How does an antibody grip a surface where charged side chains, which are comfortable in water, lie among small nonpolar patches and exposed backbone? That is the problem posed by this site on the omega subunit of DNA-directed RNA polymerase from Gammaproteobacteria.

Target sequence: MARVTVEDCLDHVDNRFELVMLASKRARQISQYGKDPKVEWENDKPTVVALREIAAGLITSEMLEQDED

Starting antibody Fv: VH: EVQLQQSGPELVKPGASVKVSCKASGYIYTVGVLYWVKQNHGESLEWIAYILMASGIIFYNQKFQGKATVTLDKSSSTAFMHLNSLTSEDSAVYYCARMPRGKFFWGQGTLVTVSA VL: QAVVTQESALTTSPGETVTLTCRSSTGAVTSDNTVNWVQEKPDHLFSGLIGVSNTRAPGVPARFSGSLTGDKAVLTITGAQTEDEAIYFCALWHKDNWVFGGGTKLTVL

A model of the two together, with the target as the first chain:
């Protein structure tokens, strides 16, 4: 089965550094703060689930900045 | 700016199939997500599917499993949606849309009319 | 099955502030719903206005704003213009699924 790639996510961020920061923040929300993923787990680790969310356009840096306020 | 150009209107008979295309223009984009949406004659909207353009992974709305098939031709940056076994309930305008950074950008729509 | 409910029609005047609402049958509308607002003008011309609850798409006038208020999503048009006459849809993400509201027809007289 095909896996989500970094390239799938690049339309949603300015660069790979922003992508890493966004995915890490979202993965922490899912793994440490009890937030439900927006997509199926499919036996993926939280960081891969976060990448799938970002790729679908469901998670953005703007959203996570608001949540931390 | 990337624009989406969809194929023209289709008039088809019940039981036939139709293929709608959606081509990205401007830059050739093989990244990001492409959504397919149906607008019914009552103006209600339903999500059909999305495809992750770089990996080619496709996710379907369960309601459209078996009705719609999405494919991608990466060399032409063109996505396709096939609708099979058409009935009058499939008569609608069909859209493709990008969703960069969580915001929809829509194609112009493709009218499909199923008439005996 | 989630049902997303919007006002069927609203009327306003140029310069007035108008508020469109979007509710979910499953409960409060939150940031988890990744709310989007979409404008449809005559001849099926769709334009994204707001994504992720409150972020304007490029080129969208500042008079359009999105928010989450109480249990609902809200689109506010501050200082409506005659060109804002359109149908406005909200879309809510419900795990693996976009669900669209029925649309609000805004008339600007």
């Amino acid at each position: 089965m095909a896996r989500v790639t970094v390239e799938d996510c690049l339309d949603h961020v300015d660069n790979r550094f922003e992508l890493v920061m966004l995915a890490s923040k979202r993965a922490r929300q899912i793994s440490q703060y009890g937030k439900d993923p927006k997509v199926e787990w499919e036996n993926d680790k939280p960081t891969v689930v976060a990448l799938r969310e970002i790729a679908a356009g469901l998670i953005t840096s703007e959203m996570l900045e608001q949540d931390e306020d | 700016e990337v624009q989406l150009q969809q194929s023209g209107p289709e008039l088809v008979k019940p039981g036939a199939s139709v293929k709608v295309s959606c081509k990205a223009s401007g830059y050739i984009y093989t990244v990001g997500v492409l959504y397919w949406v149906k607008q019914n004659h009552g103006e209600s909207l339903e999500w059909i599917a999305y495809i992750l353009m770089a990996s080619g992974i496709i996710f379907y709305n369960q309601k459209f499993q078996g009705k719609a098939t999405v494919t991608l031709d990466k060399s032409s940056s063109t996505a396709f949606m096939h609708l099979n076994s058409l009935t009058s309930e499939d008569s609608a305008v069909y859209y493709c849309a990008r969703m960069p950074r969580g915001k929809f950008f829509w194609g112009q729509g493709t009218l499909v009319t199923v008439s005996a | 099955q989630a049902v997303v409910t919007q006002e069927s029609a609203l009327t306003t005047s140029p310069g007035e502030t108008v508020t469109l609402t979007c509710r979910s049958s499953t409960g409060a509308v939150t940031s988890d719903n990744t709310v989007n607002w979409v404008q449809e003008k005559p001849d099926h011309l769709f334009s994204g206005l707001i994504g992720v609850s409150n972020t304007r798409a490029p080129g969208v006038p500042a008079r359009f704003s999105g928010s989450l208020t109480g249990d609902k999503a809200v689109l506010t048009i501050t200082g409506a213009q005659t060109e804002d006459e359109a149908i406005y849809f909200c879309a809510l993400w419900h795990k693996d699924n976009w669900v669209f509201g029925g649309g609000t027809k805004l008339t600007v007289l």

Every binding outcome here rests on the computed assessment of a predicted structure, and nothing is measured. Binder residues carry H: or L: for the heavy or light chain, and target residues have no prefix. Numbering runs sequentially along each chain. Each step modifies the template, meaning the best design so far.

## Step 1: H:Ile57

How should H:I57S compare with the starting design? It likely binds better. In CDR-H2, isoleucine rests against Ala2 and Arg3. Serine stays against Arg3 and hydrogen-bonds to its backbone, while H:Leu52 gains contact with Val4 and H:Phe59 with Arg3. A small polar group seems to suit this exposed backbone. This becomes the template.

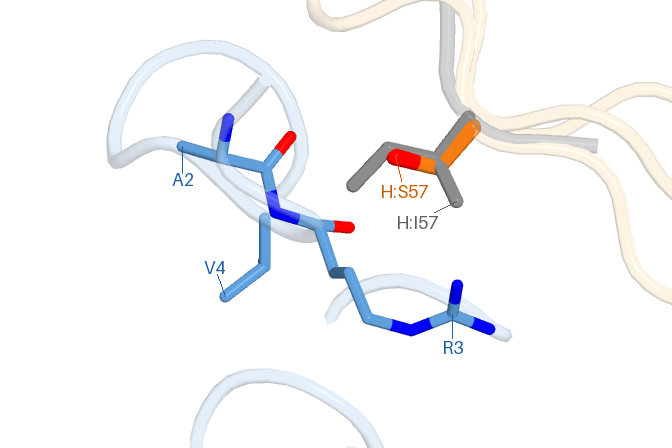
H:I57S beside Ala2, Arg3 and Val4, with the old side chain gray, the new one orange and target residues blue. The close-ups each come from a single predicted structure, whose polar contacts are dashed; the discussion ignores those that don't recur across predictions.

## Step 2: Loops of both chains

Would H:V33I+H:M99L+L:D32Q strengthen binding? No, it is predicted to weaken. H:Leu99 reaches Gly57, and L:Gln32 trades a backbone bond with Lys38 for bonds to the Asp36 and Pro37 backbone. H:Ile33 still meets Ala56, but H:Tyr35 and H:Tyr50 lose their hold there. The larger isoleucine may crowd them, although no change is isolated. The template stays.

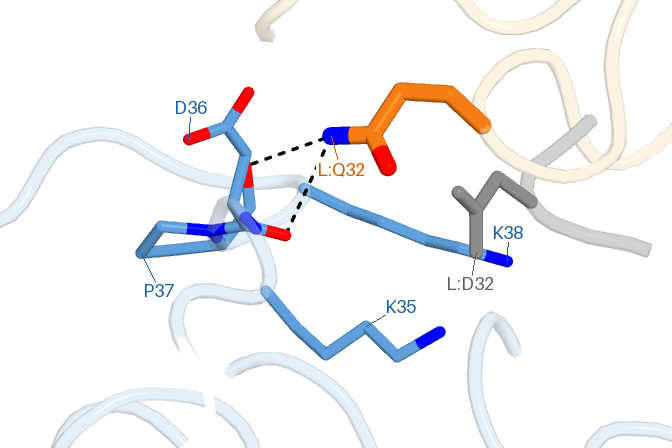
L:D32Q beside Lys35, Asp36, Pro37 and Lys38.

## Step 3: CDR-L1

Is the binder worse after L:S31K+L:T34N? No, it is predicted to bind better. Where serine only grazes the target, L:Lys31 forms a salt bridge with Asp67 and bonds to the Gln66 backbone. L:Asn34 keeps threonine's hydrogen bonds to Lys38 and the Leu58 backbone, but leans on Met63 instead of Leu58. Either change could explain the gain, and both enter the template.

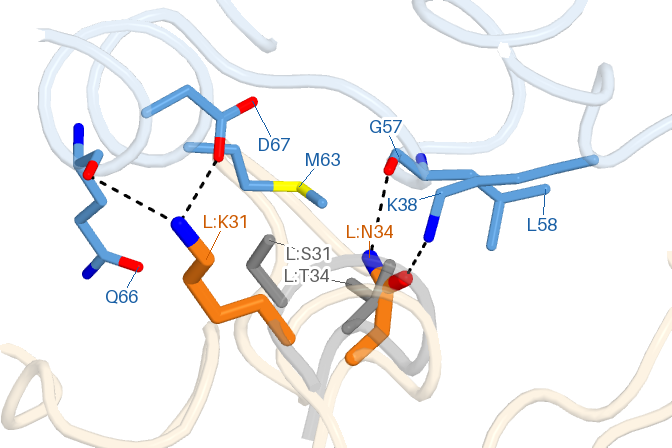
L:S31K+L:T34N with Lys38, Leu58, Met63, Gln66 and Asp67.

## Step 4: CDR-H1 and CDR-H3

Would H:T30L+H:V33A+H:G102A help or hurt? It hurts greatly in the model. Alanine at H:33 hardly reaches Ala56, which valine sits against, and H:Met99 loses Gly57. Positions H:30 and H:102 make little contact before or after. A poorly filled space at Ala56 is one plausible cause. We keep the template.

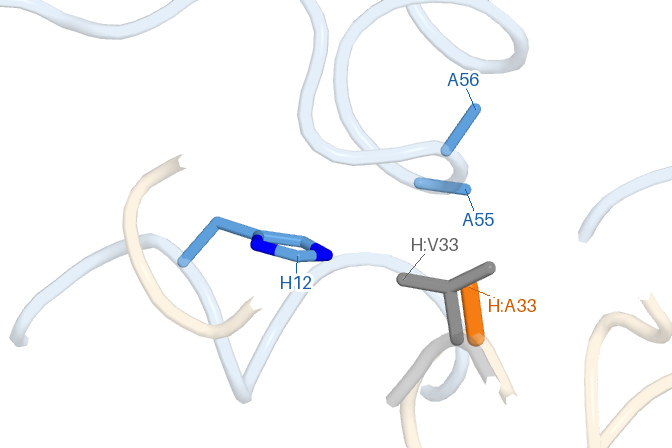
H:V33A near His12, Ala55 and Ala56.

## Step 5: Both CDR3 loops

Is H:K103R+L:K95G+L:D96N harmful or helpful? Neither, as the prediction is roughly neutral. L:Asn96 replaces a like-charge encounter with Glu40 by a hydrogen bond, while the other positions remain marginal or out of contact. That looks favorable, and the contacts do not explain why no gain follows. The template stands.

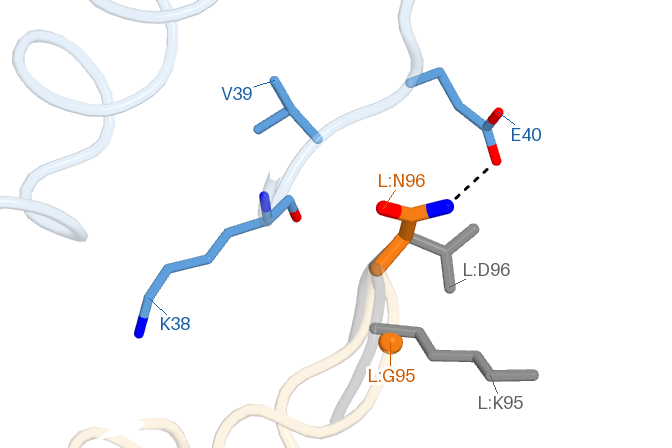
L:K95G+L:D96N beside Lys38, Val39 and Glu40.

## Step 6: H:Arg101 and L:Asn34

What should we expect from H:R101D+L:N34L? Binding is likely far poorer than the template's. The complex cannot be modelled reliably, so we reason from the old contacts. Aspartate would put a negative charge where H:Arg101 pairs with Asp14, and leucine cannot supply the side-chain hydrogen bonds of L:Asn34. Either could be costly, and neither is kept.

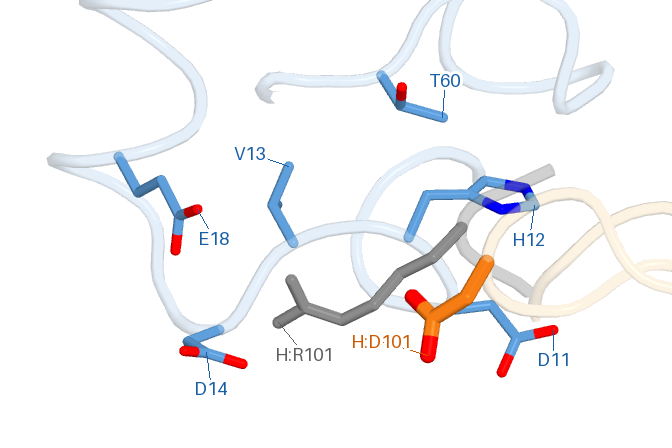
H:R101D with His12, Val13, Asp14 and Glu18.

## Step 7: CDR-H3 and CDR-L1

Would binding grow stronger with H:P100A+H:K103R+L:N34D? No, it is expected to weaken sharply. L:Asp34 gains a salt bridge with Lys38 but loses the bond to the Leu58 backbone, plausibly because aspartate lacks asparagine's donor group. H:Met99, L:Lys31 and L:Asp32 also lose hydrogen bonds. The changed heavy positions remain peripheral, though removing proline may loosen their loop. We stay with the template.

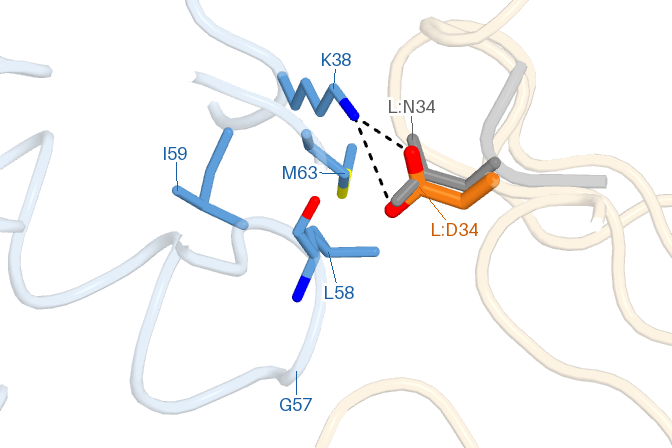
L:N34D among Lys38, Leu58 and Met63.

## Step 8: L:Thr55

Does L:T55K make a worse binder? No, predicted binding is about the same. In CDR-L2, threonine and lysine both lie against Glu62, and no salt bridge appears. Opposite charges can be neighbors without pairing. The template keeps threonine.

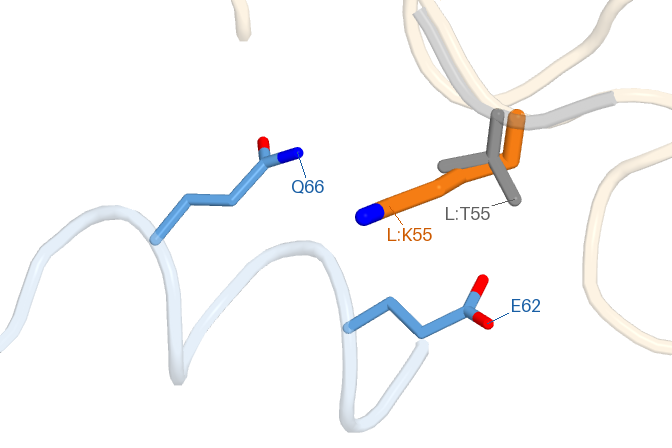
L:T55K near Glu62 and Gln66.

## Step 9: H:Leu52

Does H:L52R help or hurt the interaction? It is predicted to hurt badly. Leucine in CDR-H2 fits against Asp8 and Ala55. Arginine instead pairs with Glu42 and comes close to the target's own positive Arg52, while H:Tyr35 and H:Tyr50 lose Ala56. The new salt bridge apparently cannot repay the repulsion and disturbed fit. Leucine stays.

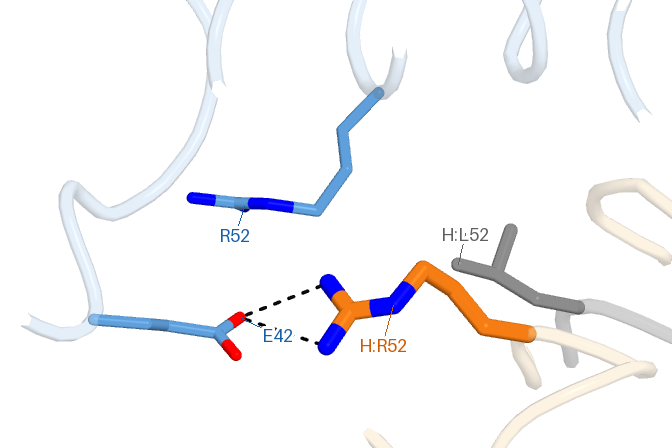
H:L52R with target Glu42 and Arg52, the old binder overlaid on the new pose.

## Step 10: H:Pro100

Is H:P100R helpful or harmful to the complex? Its computed effect is roughly neutral. Proline in CDR-H3 only brushes Asp11 and His12, whereas arginine engages both the carboxylate and the backbone of Asp11. However, H:Met99 loses its backbone bond to His12, so gain and loss may cancel. The template is unchanged.

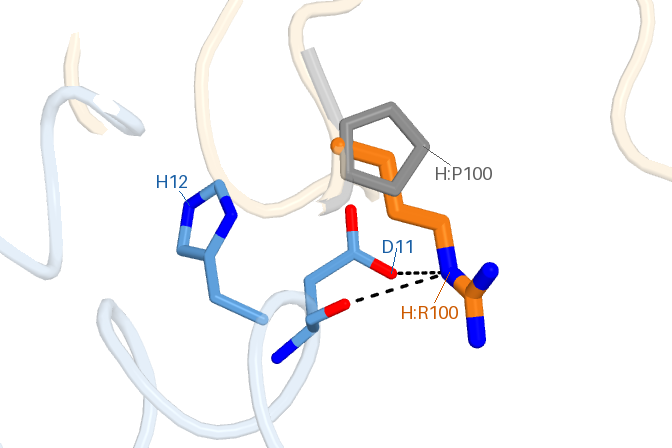
H:P100R beside Asp11 and His12.

## Step 11: Across both chains

How should H:T30S+H:L52I+L:D32R compare with the template? It likely binds far worse, and no dependable structure shows the new contacts. In the template, H:Thr30 is peripheral, H:Leu52 meets Asp8 and Ala55, and the L:Asp32 backbone bonds to Lys38. Altered branching at H:52 or a positive charge near Lys38 might be responsible. Nothing is carried forward.

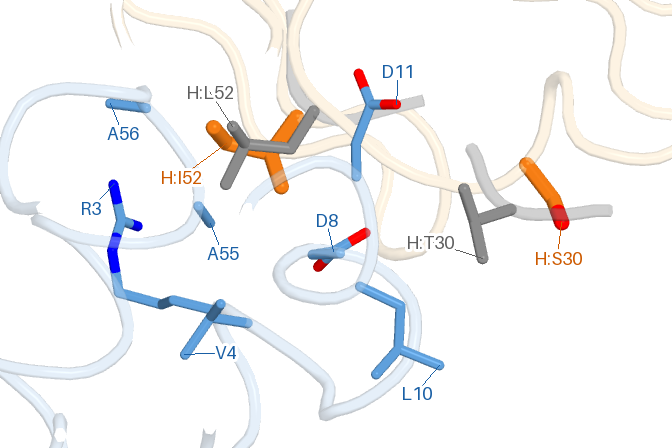
H:T30S+H:L52I with Val4, Asp8, Leu10, Asp11 and Ala55.

## Step 12: CDR-H1 and CDR-H2

Would H:T30Y+H:M53H+H:S57D tighten binding? No, modelled binding weakens. At formerly marginal positions, H:Tyr30 now lies against Leu10 and Asp11, and the H:His53 backbone bonds to Asp8. But H:Asp57 loses serine's bond to the Arg3 backbone and forms no salt bridge, which may outweigh those additions. The template remains.

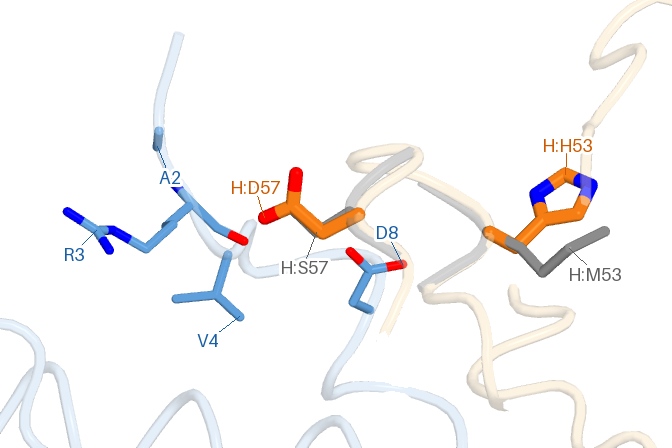
H:M53H+H:S57D near Ala2, Arg3, Val4 and Asp8.

## Step 13: H:Gly102 and L:Asn34

Is the binder worse with H:G102P+L:N34Y? Yes, far worse by prediction, and its placement becomes uncertain. Tyrosine may be too bulky for asparagine's place among Lys38, Leu58 and Met63. Proline could also distort CDR-H3, even though the glycine it replaces scarcely meets the target. Both changes are dropped.

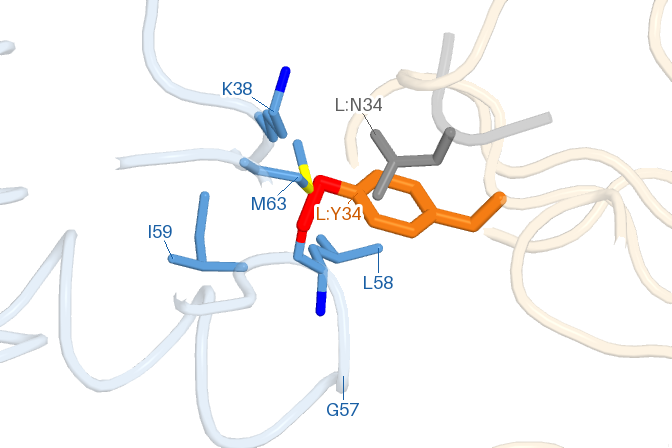
L:N34Y with Lys38, Leu58 and Met63.

## Step 14: L:Lys31

Would the reversion L:K31S help or hurt? Neither, really, according to the prediction. Serine gives up the Asp67 salt bridge and the Gln66 backbone bond at little apparent cost. This suggests that L:Asn34 supplies most of the gain in step 3. The template retains lysine.

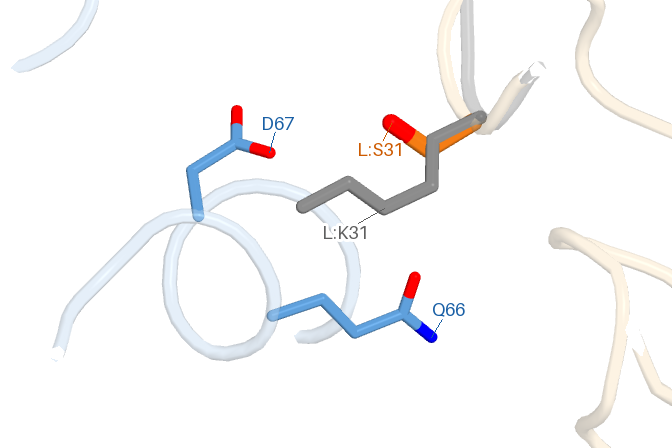
L:K31S beside Gln66 and Asp67.

## Step 15: CDR-H1 and both CDR3 loops

Is H:I28G+H:M99L+L:D96S harmful or helpful? It is predicted to help. L:Ser96 hydrogen-bonds to Glu40, where aspartate faces a like charge. H:Leu99 preserves methionine's contacts with His12 and Gly57, and H:28 has no lasting contact either way. Relief of repulsion is a tempting explanation, but step 5 also removes that charge without a net gain, so credit remains unassigned. All three changes join the template.

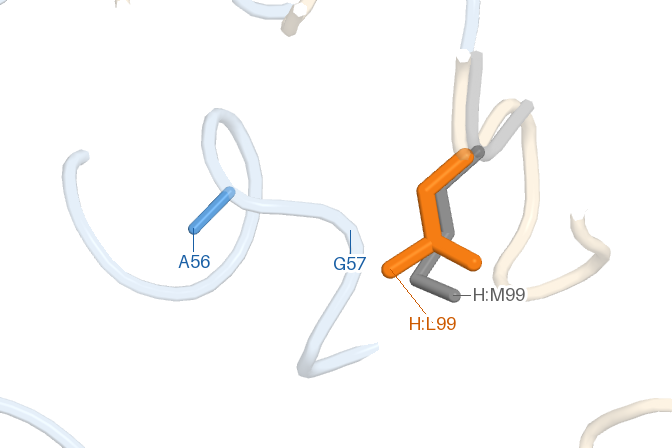
H:M99L near Ala56 and Gly57.

## Step 16: H:Tyr50 and L:Asp32

What do we expect of H:Y50T+L:D32T? Binding is likely much impaired. Threonine at H:50 loses the tyrosine's contact with Ala56. L:Thr32 keeps the backbone bond to Lys38 but lacks the salt bridge that aspartate makes with Lys35 in this template. Either loss could matter, and the template stays.

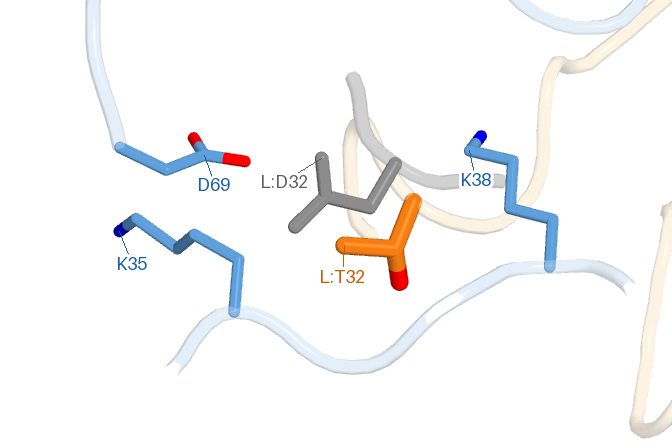
L:D32T with Lys35, Lys38 and Asp69.

## Step 17: H:Ala54

Would H:A54E make binding stronger? No, it is expected to stay about the same. Like alanine, glutamate in this CDR-H2 position touches Glu7 and Asp8 and bonds to Asp8 through its backbone. Its acidic neighbors may be tolerable because the new carboxylate can remain in water. Alanine is retained.

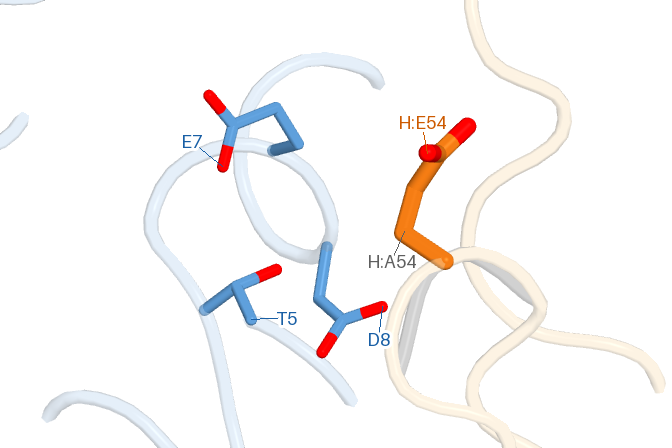
H:A54E beside Thr5, Glu7 and Asp8.

## What does this target want?

The best design comes from step 15 and is predicted to bind far better than the start, with a confidently modelled interface. It carries H:I28G+H:I57S+H:M99L+L:S31K+L:T34N+L:D96S.

Final sequence: VH: EVQLQQSGPELVKPGASVKVSCKASGYGYTVGVLYWVKQNHGESLEWIAYILMASGSIFYNQKFQGKATVTLDKSSSTAFMHLNSLTSEDSAVYYCARLPRGKFFWGQGTLVTVSA VL: QAVVTQESALTTSPGETVTLTCRSSTGAVTKDNNVNWVQEKPDHLFSGLIGVSNTRAPGVPARFSGSLTGDKAVLTITGAQTEDEAIYFCALWHKSNWVFGGGTKLTVL

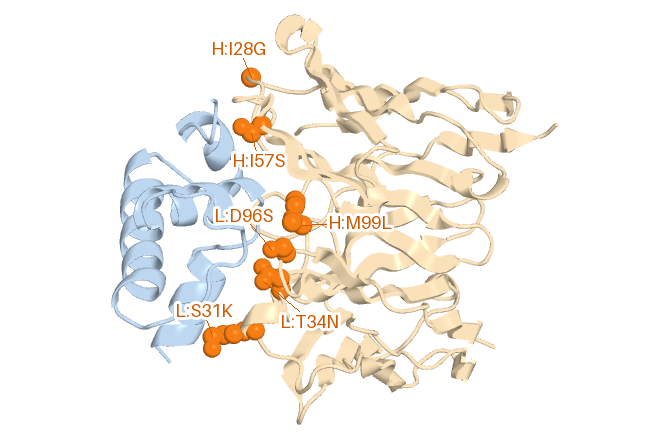
The final complex, with the target pale blue, the binder pale orange and side chains that differ from the start as orange spheres.

The predictions favor a closely fitted nonpolar center: H:Val33 and H:Tyr50 on Ala56, H:Leu52 on Ala55, H:Leu99 on Gly57, and L:Trp93 and L:Trp98 on Leu58. Around it, they favor compact polar side chains that bond to target backbone, most clearly H:Ser57 and, by inference, L:Asn34. Neutral L:Ser96 suits Glu40, though its own contribution is unresolved.

The favored design also pairs H:Arg98 with Asp11, H:Arg101 with Asp14 and L:Asp32 with Lys35, yet added salt bridges from L:31 or H:100 bring little predicted benefit. The clearest thing to avoid is arginine at H:52. Combined changes also argue, less directly, against resizing H:Val33, shortening H:Tyr50, placing aspartate at H:57 or H:101, replacing L:Asp32, or putting leucine, aspartate or tyrosine at L:34.